The target is a PDEase domain-containing protein from Araneus ventricosus.

Target sequence: MRHIVETGVDFRKKHIRNSLKALMMMACDLCSSWKRWDEHKNIIWSIYKEYFNQGDKEASFGITTPDHMLRTNAESIPKYQTSFLENVVMPVLQLLTKIFPQLKEILKTTQDNLECWKTYH

Starting binder sequence: GILARLLELAMSGNEEELKEYVDEVYEELDEDDEDFKELIEDVIVFGRGLYNNLNLNPREQEIMIMMFEFHEQ

This is the structural model for those sequences.
Amino acid sequence: MRHIVETGVDFRKKHIRNSLKALMMMACDLCSSWKRWDEHKNIIWSIYKEYFNQGDKEASFGITTPDHMLRTNAESIPKYQTSFLENVVMPVLQLLTKIFPQLKEILKTTQDNLECWKTYH
Amino acid sequence: GILARLLELAMSGNEEELKEYVDEVYEELDEDDEDFKELIEDVIVFGRGLYNNLNLNPREQEIMIMMFEFHEQ
Repeated sequence: MRHIVETGVDFRKKHIRNSLKALMMMACDLCSSWKRWDEHKNIIWSIYKEYFNQGDKEASFGITTPDHMLRTNAESIPKYQTSFLENVVMPVLQLLTKIFPQLKEILKTTQDNLECWKTYH
Repeated sequence: GILARLLELAMSGNEEELKEYVDEVYEELDEDDEDFKELIEDVIVFGRGLYNNLNLNPREQEIMIMMFEFHEQ
């Protein structure tokens, strides 16, 4: 397989191909992370509005509600997003960009959003 | 490289150009390159997934992953 050496990774090995497939599938689920900041921020707030509505319903039934679904924790959303982008999204994109350099714009946009959350007031 | 070009075309949503390039790549492959053909297909699925997520609402799957398995640390 003469084309596998371009990245220094041996794609002849099945467990390597399986690991790459898993990373690619994860990245497809993370696409909101590399939308432009205004759009990204709006998506995240809409998601949390739905979480808060669901948390209100669970509380009305006496169910213990996770912290991220508590409307009173809305001020922690920038911290939650910072942690998620730093610990999940960026590592996935950094690995994929080593194999697929054309993803570097996606990586840059995600890094920009991470910085925006870190400085969010 | 071939994988990078495949990804670029699949991400663009230009299915006609992608098909033309896939045909060119398969013409150059030996029949012994079955593992590489499988990888080619996986990369194309990835690129299409990225393209479709620009046109879909990915928030539900991202919320599930974001909230519990990766923030506990």

All structures and binding effects here are predictions drawn from modelled interfaces, and none has been measured.

## Positions 39 and 63

The first mutant combines Leu39→Glu and Ile63→Phe in the binder. Leu39, on helix 3, rests against the target's Phe11 and Arg17, while Ile63, on helix 4, has no steady partner. True or false: this mutant is predicted to outperform its parent, the starting design?

False, it is predicted to fall far short, and it cannot be placed reliably on the target. A charge beside the ring of target Phe11 is a plausible cause, though the two replacements cannot be judged separately.

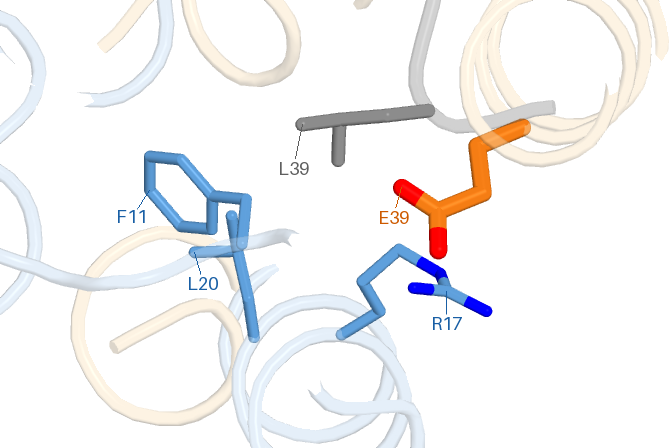
Leu39→Glu, laid onto the parent's pose, near target Phe11, Arg17 and Leu20, with the old side chain gray, the new one orange and target residues blue. Only one of the repeated predictions is pictured each time, with dashes for its possible hydrogen bonds; the description keeps to bonds found in a majority of the models.

## Position 49

Gly49→Phe changes a helix 3 residue that only grazes the target's Cys28. What is the expected outcome for binding?

It is likely improved. The new ring lies against target Cys28 and Cys31, probably covering nonpolar surface that glycine leaves bare. The pose shifts, bringing binder Leu3 against target Glu6, with a backbone hydrogen bond, and binder Leu50 against target Ile106. This mutant becomes the parent.

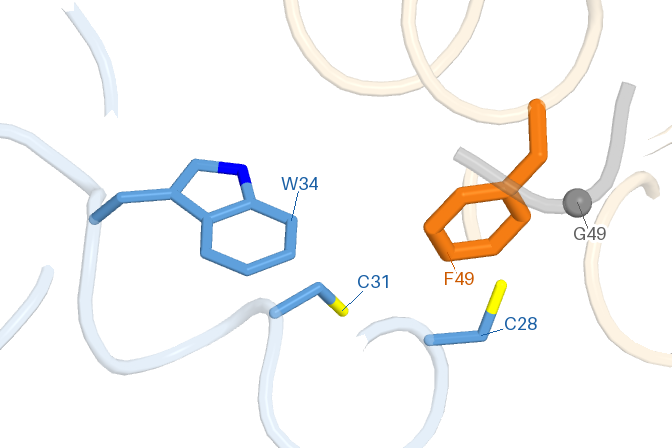
Gly49→Phe with target Cys28, Cys31 and Trp34.

## Position 73

Consider Gln73→Asn at the binder's tail, where glutamine makes no lasting contact. Does it raise, lower or preserve predicted binding?

It roughly preserves it. Asparagine finds no partner either, so shortening this amide seems to matter little. The parent stays.

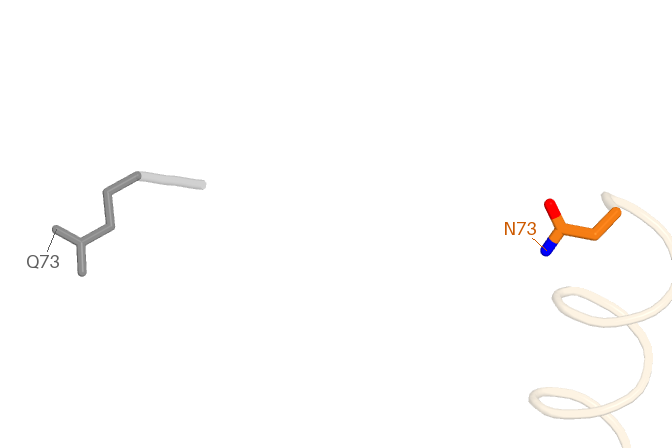
Gln73→Asn, with the old binder laid onto the new pose and no target residue close enough to draw.

## Positions 36, 49 and 50

Phe36→Tyr, Phe49→Val and Leu50→Phe all fall on helix 3. In the parent, Phe36 touches target Ile4 and Phe11, Phe49 touches Cys28 and Cys31, and Leu50 touches Trp34 and Ile106. Does this mutant represent a predicted improvement?

No, it is a large regression, with no dependable pose. An added hydroxyl, a lost ring and extra bulk each disturb a nonpolar contact, and any of them could be responsible.

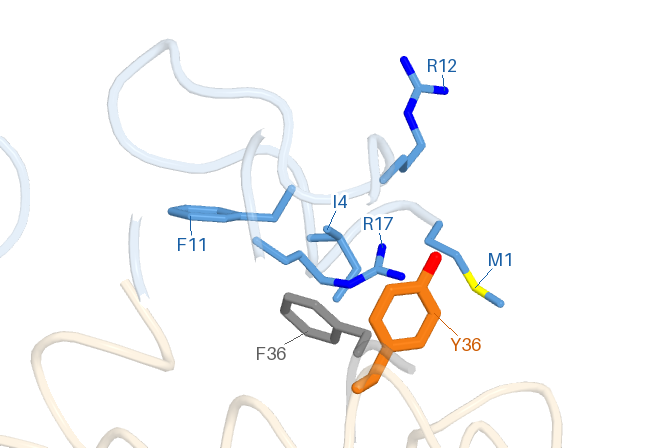
Phe36→Tyr with target Met1, Ile4, Phe11, Arg12 and Arg17.

## Position 54

Leu54, at the end of helix 3, just brushes the target's Trp34 and Ile106. Is Leu54→Val bad news for predicted binding?

Yes, it is. Valine holds no steady contact, the pose moves, and binder Phe46 parts from target Phe100. Valine is shorter and less comfortable in a helix, so it may unsettle the way this helix sits.

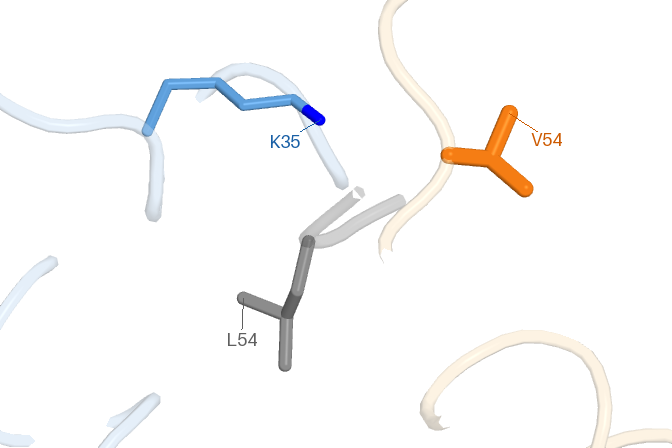
Leu54→Val near target Lys35, with the old binder laid onto the new pose.

## Position 39

Leu39→Tyr replaces a side chain that now nestles among target Phe11, Arg17 and Leu20. True or false: the mutant would outperform the parent in predicted binding?

False, it would do far worse, and no convincing pose emerges. Tyrosine brings both a ring and a polar hydroxyl to a mostly greasy site. This mutant alone cannot tell us which is the trouble.

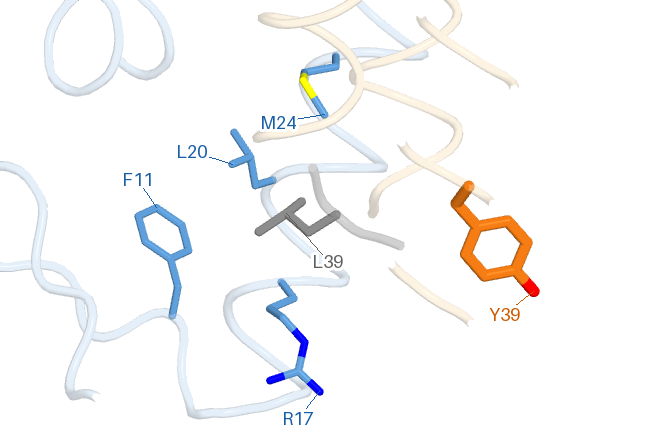
Leu39→Tyr, laid onto the parent's pose, with target Phe11, Arg17, Leu20 and Met24.

## Position 35

Asp35, on helix 3, lies against the target's Arg17 and forms a salt bridge with it. What should we expect of binding after Asp35→Glu?

It is likely comparable to the parent's. Glutamate still touches Arg17 but loses the bridge, and binder Phe46 loses target Phe100. This particular charge pair appears dispensable. The parent is kept.

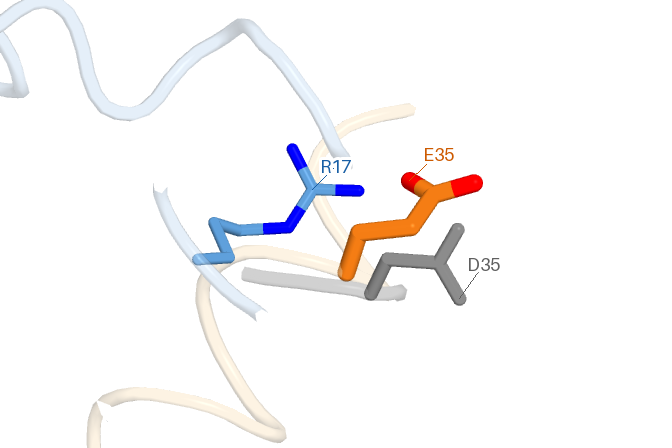
Asp35→Glu with target Arg17.

## Position 43

Consider Val43→Leu in the middle of helix 3, where valine meets target Met24 and Phe100. Does predicted binding rise, fall or hold?

It falls. Leucine keeps Phe100 but loses Met24. Although binder Leu3 gains target Phe100, binder Phe46 lets go of Phe100 and Leu103, and binder Leu50 of Ile106. The longer side chain probably props the helix away from its partners.

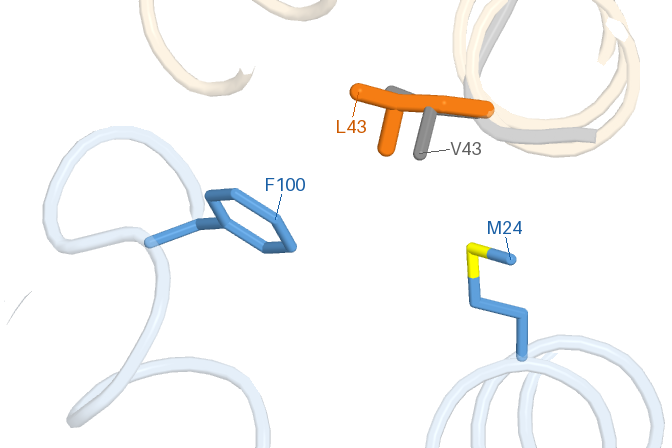
Val43→Leu with target Met24 and Phe100.

## Positions 4, 39 and 67

This mutant carries Ala4→Ser, Leu39→Phe and Met67→Arg. Ala4, on helix 1, makes a backbone hydrogen bond to target Gln102, Leu39 sits among target Phe11, Arg17 and Leu20, and Met67, on helix 4, has no regular contact. Is the result an improvement in predicted binding?

Yes, and all three replacements pass into the new parent. Ser4 keeps the backbone bond, adds a side-chain bond to Gln102 and makes a backbone bond to target Glu6. Phe39 keeps leucine's partners, and Arg67 has no steady one. Binder Asp35 switches its salt bridge from target Arg17 to Lys14, while binder Phe36 reaches Arg17.

Serine's bonds are an appealing explanation, but no replacement is isolated. Since a ring is tolerated at position 39 here, tyrosine's earlier problem was probably its hydroxyl.

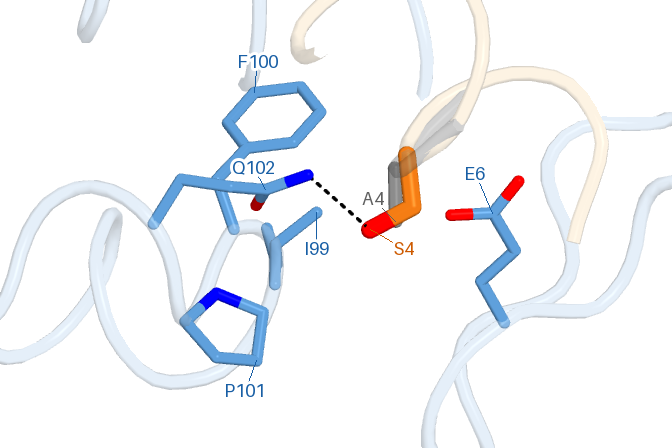
Ala4→Ser with target Glu6, Ile99, Phe100, Pro101 and Gln102.

## Position 2

Ile2, at the start of helix 1, bonds through its backbone to the target's Glu6. Does Ile2→Val spell trouble for predicted binding?

No, it is neither good nor bad. The backbone bond survives, and both Val2 and binder Leu3 now touch target Ile4. Either branched side chain seems to serve, and the parent remains.

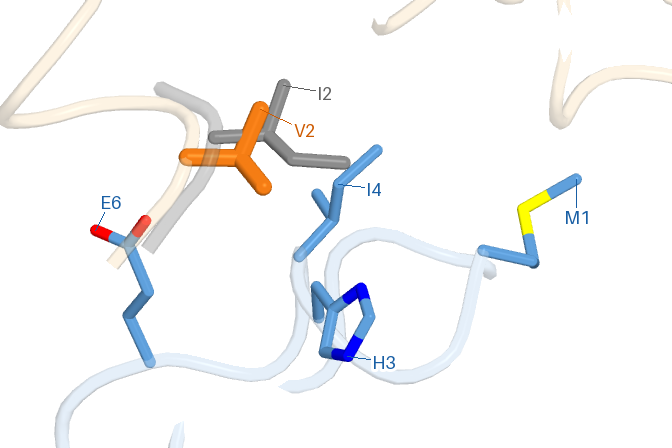
Ile2→Val with target Met1, His3, Ile4 and Glu6.

## Position 49 again

Phe49→Leu replaces the ring lying across target Cys28 and Cys31. True or false: this mutant is expected to bind better than the parent?

False, it is expected to bind much worse. Leucine reaches Cys28 but not Cys31. With glycine also inferior to phenylalanine, the site seems to need a side chain broad enough to span both cysteines.

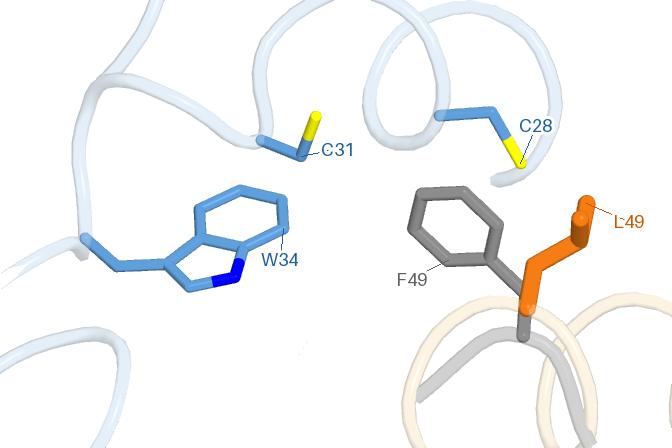
Phe49→Leu with target Cys28, Cys31 and Trp34.

## Position 46

Phe46, on helix 3, is surrounded by the target's Met24, Ala27, Cys28 and Leu103. What is the forecast for binding with Phe46→Leu?

It is likely severely impaired, and the mutant has no trustworthy placement on the target. Leucine is still hydrophobic, but presumably too small to fill the space between these residues.

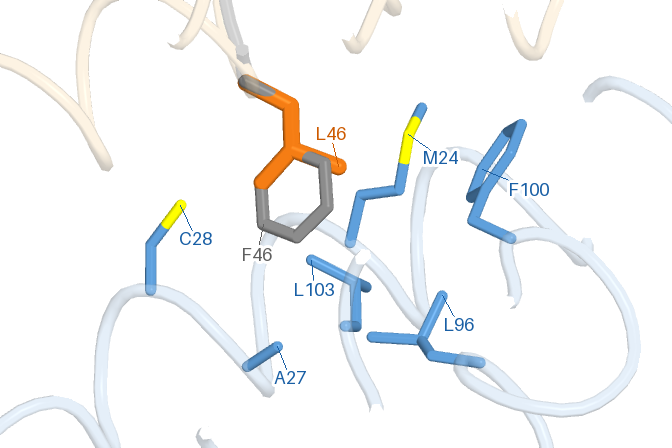
Phe46→Leu with target Met24, Ala27, Cys28, Leu96, Phe100 and Leu103.

## Positions 39 and 56

Consider Phe39→Leu together with Leu56→Gly. Phe39 contacts target Phe11, Arg17 and Leu20, while Leu56, in the loop after helix 3, has no stable contact. Does the pair raise, lower or preserve predicted binding?

It raises it, and this mutant becomes the parent. Leu39 holds the same partners, and Gly56 has none. Binder Asp35 returns its salt bridge from target Lys14 to Arg17, and binder Phe36 moves from Arg17 to Phe11. Leucine may fit more neatly, or glycine may ease the turn into helix 4, but the contacts do not settle which.

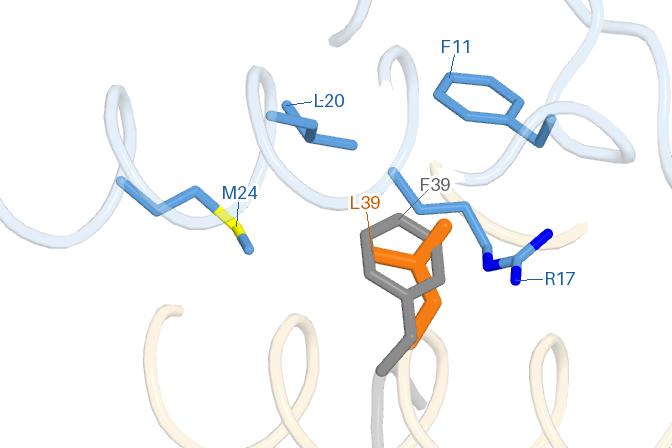
Phe39→Leu with target Phe11, Arg17, Leu20 and Met24.

## Positions 2, 5 and 65

Next come Ile2→Leu, Arg5→Tyr and Ile65→Asp. Ile2 touches target His3 and bonds to Glu6, Arg5 skims target Gln102, and Ile65, on helix 4, leans on target Ser32 and Ile47. Do they add up to a predicted improvement?

No, modelled binding is neither better nor worse, so the parent stays. Leu2 keeps His3 without the Glu6 bond, Tyr5 still skims Gln102, and Asp65 disengages. In the shifted pose, binder Phe46 gains target Phe100, while binder Phe36 loses Phe11 and binder Asn53 loses its packing against Cys31. These positions look forgiving, though gains and losses could be cancelling.

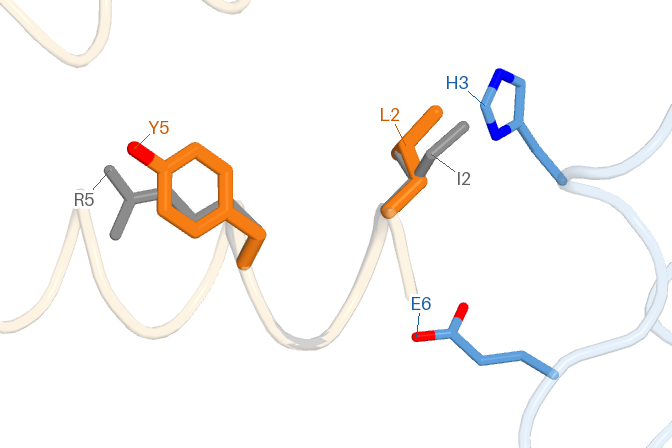
Ile2→Leu and Arg5→Tyr with target His3 and Glu6.

## Positions 3, 42 and 72

This mutant has Leu3→Asn, Asp42→Leu and Glu72→Tyr. Leu3 rests on target Glu6 and Phe11, with a backbone bond to Glu6. Asp42, on helix 3, forms a salt bridge with target Lys21, and Glu72, on helix 4, has no steady partner. Is this bad news for predicted binding?

Yes, very bad. The pose shifts, and Asn3 touches Phe11 and Phe100 but loses Glu6. Leu42 meets Lys21 without a charge, binder Glu38 takes over the bridge, and Tyr72 stays unengaged. Binder Ile2 and Phe36 lose target His3 and Ile4, respectively. A polar amide between aromatic rings may be costly, as may removing the acid, but the blame cannot be divided.

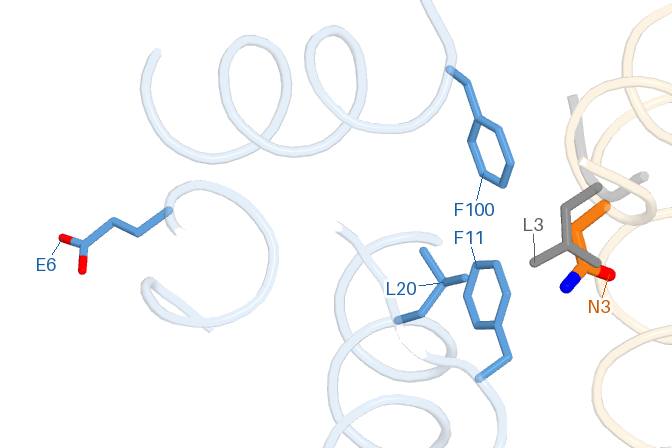
Leu3→Asn with target Glu6, Phe11, Leu20 and Phe100.

## Positions 35, 65 and 66

Asp35→Glu returns, now with Ile65→Leu and Met66→Ile. Asp35 pairs with target Arg17, Ile65 contacts target Ser32 and Ile47, and Met66 lightly touches target Ile47 and Tyr51. True or false: the mutant would beat the parent in predicted binding?

False, the two would roughly tie, and the parent is retained. Glu35 again touches Arg17 without a bridge, and neither helix 4 replacement holds a contact. As the pose moves, binder Ile2 loses target His3 and binder Phe46 loses Leu103. A second tie without the Ile65 contacts suggests they contribute little.

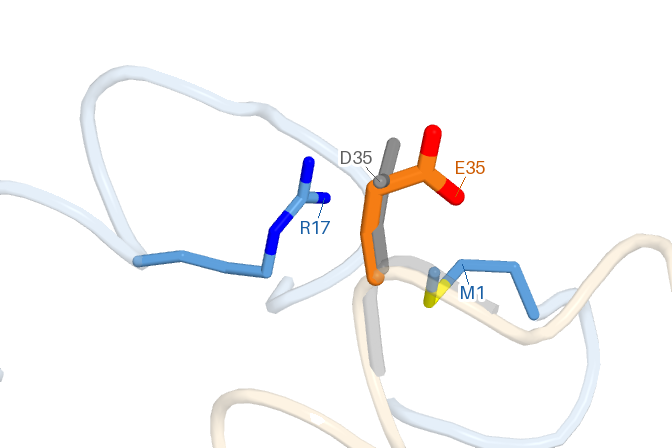
Asp35→Glu with target Met1 and Arg17.

## Positions 53 and 67

Asn53→Ile is paired with Arg67→Leu. Asn53, on helix 3, touches target Cys31 and hydrogen-bonds to Trp34 and Lys35. In this parent, Arg67 forms a salt bridge with target Asp29. What is the expected effect on binding?

It is likely much impaired. Ile53 lies against Cys31 and Trp34 and keeps a backbone bond to Lys35, but cannot make asparagine's side-chain bonds. Leu67 loses the bridge and finds nothing else. Nonpolar contact seems a poor substitute for these polar links, though either loss could dominate.

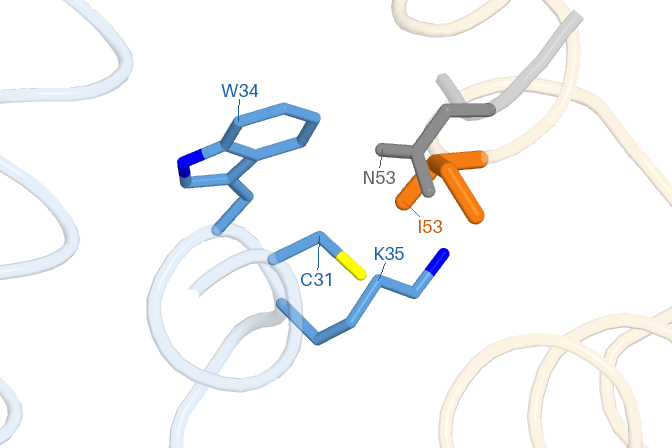
Asn53→Ile with target Cys31, Trp34 and Lys35.

## What the target asks of a binder

The best design is the mutant made by Phe39→Leu and Leu56→Gly. It differs from the start by Ala4→Ser, Gly49→Phe, Leu56→Gly and Met67→Arg, and is predicted to bind far better, with a confidently modelled interface.

Final binder sequence: GILSRLLELAMSGNEEELKEYVDEVYEELDEDDEDFKELIEDVIVFGRFLYNNLNGNPREQEIMIMRFEFHEQ

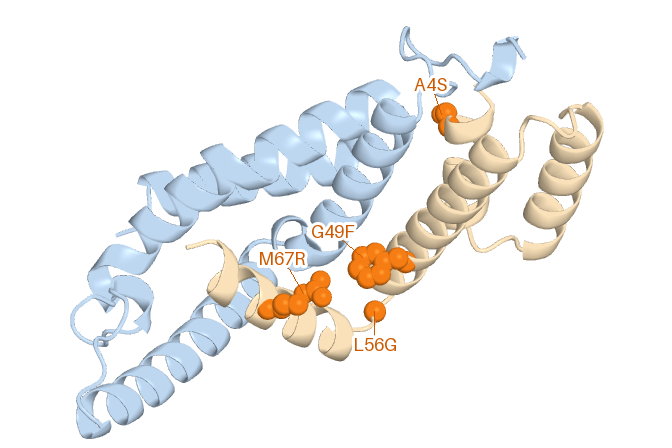
The final complex, with the target pale blue, the binder pale orange and side chains that differ from the start as orange spheres.

The predictions favor a closely fitted nonpolar face on binder helix 3. They call for phenylalanine at 46, against target Met24, Ala27, Cys28 and Leu103, and at 49, across target Cys28 and Cys31. Position 43 prefers compact valine, 54 prefers leucine, and 39 accepts leucine or phenylalanine beside target Phe11 and Leu20.

Around that face, the favored design has Leu3 on target Phe11, Ser4 bonded to Gln102, Asp42 paired with Lys21, Asn53 bonded to Trp34 and Lys35, and Arg67 paired with Asp29. Support for these is less direct, since each was changed only alongside other residues. Binder positions 2, 5, 35, 65, 66 and 73 appear tolerant of the replacements tried.

The predictions argue against shrinking the rings at 46 and 49, enlarging 43, or putting a polar group at 39, and they suggest caution in trading the surrounding hydrogen bonds and salt bridges for hydrophobic side chains.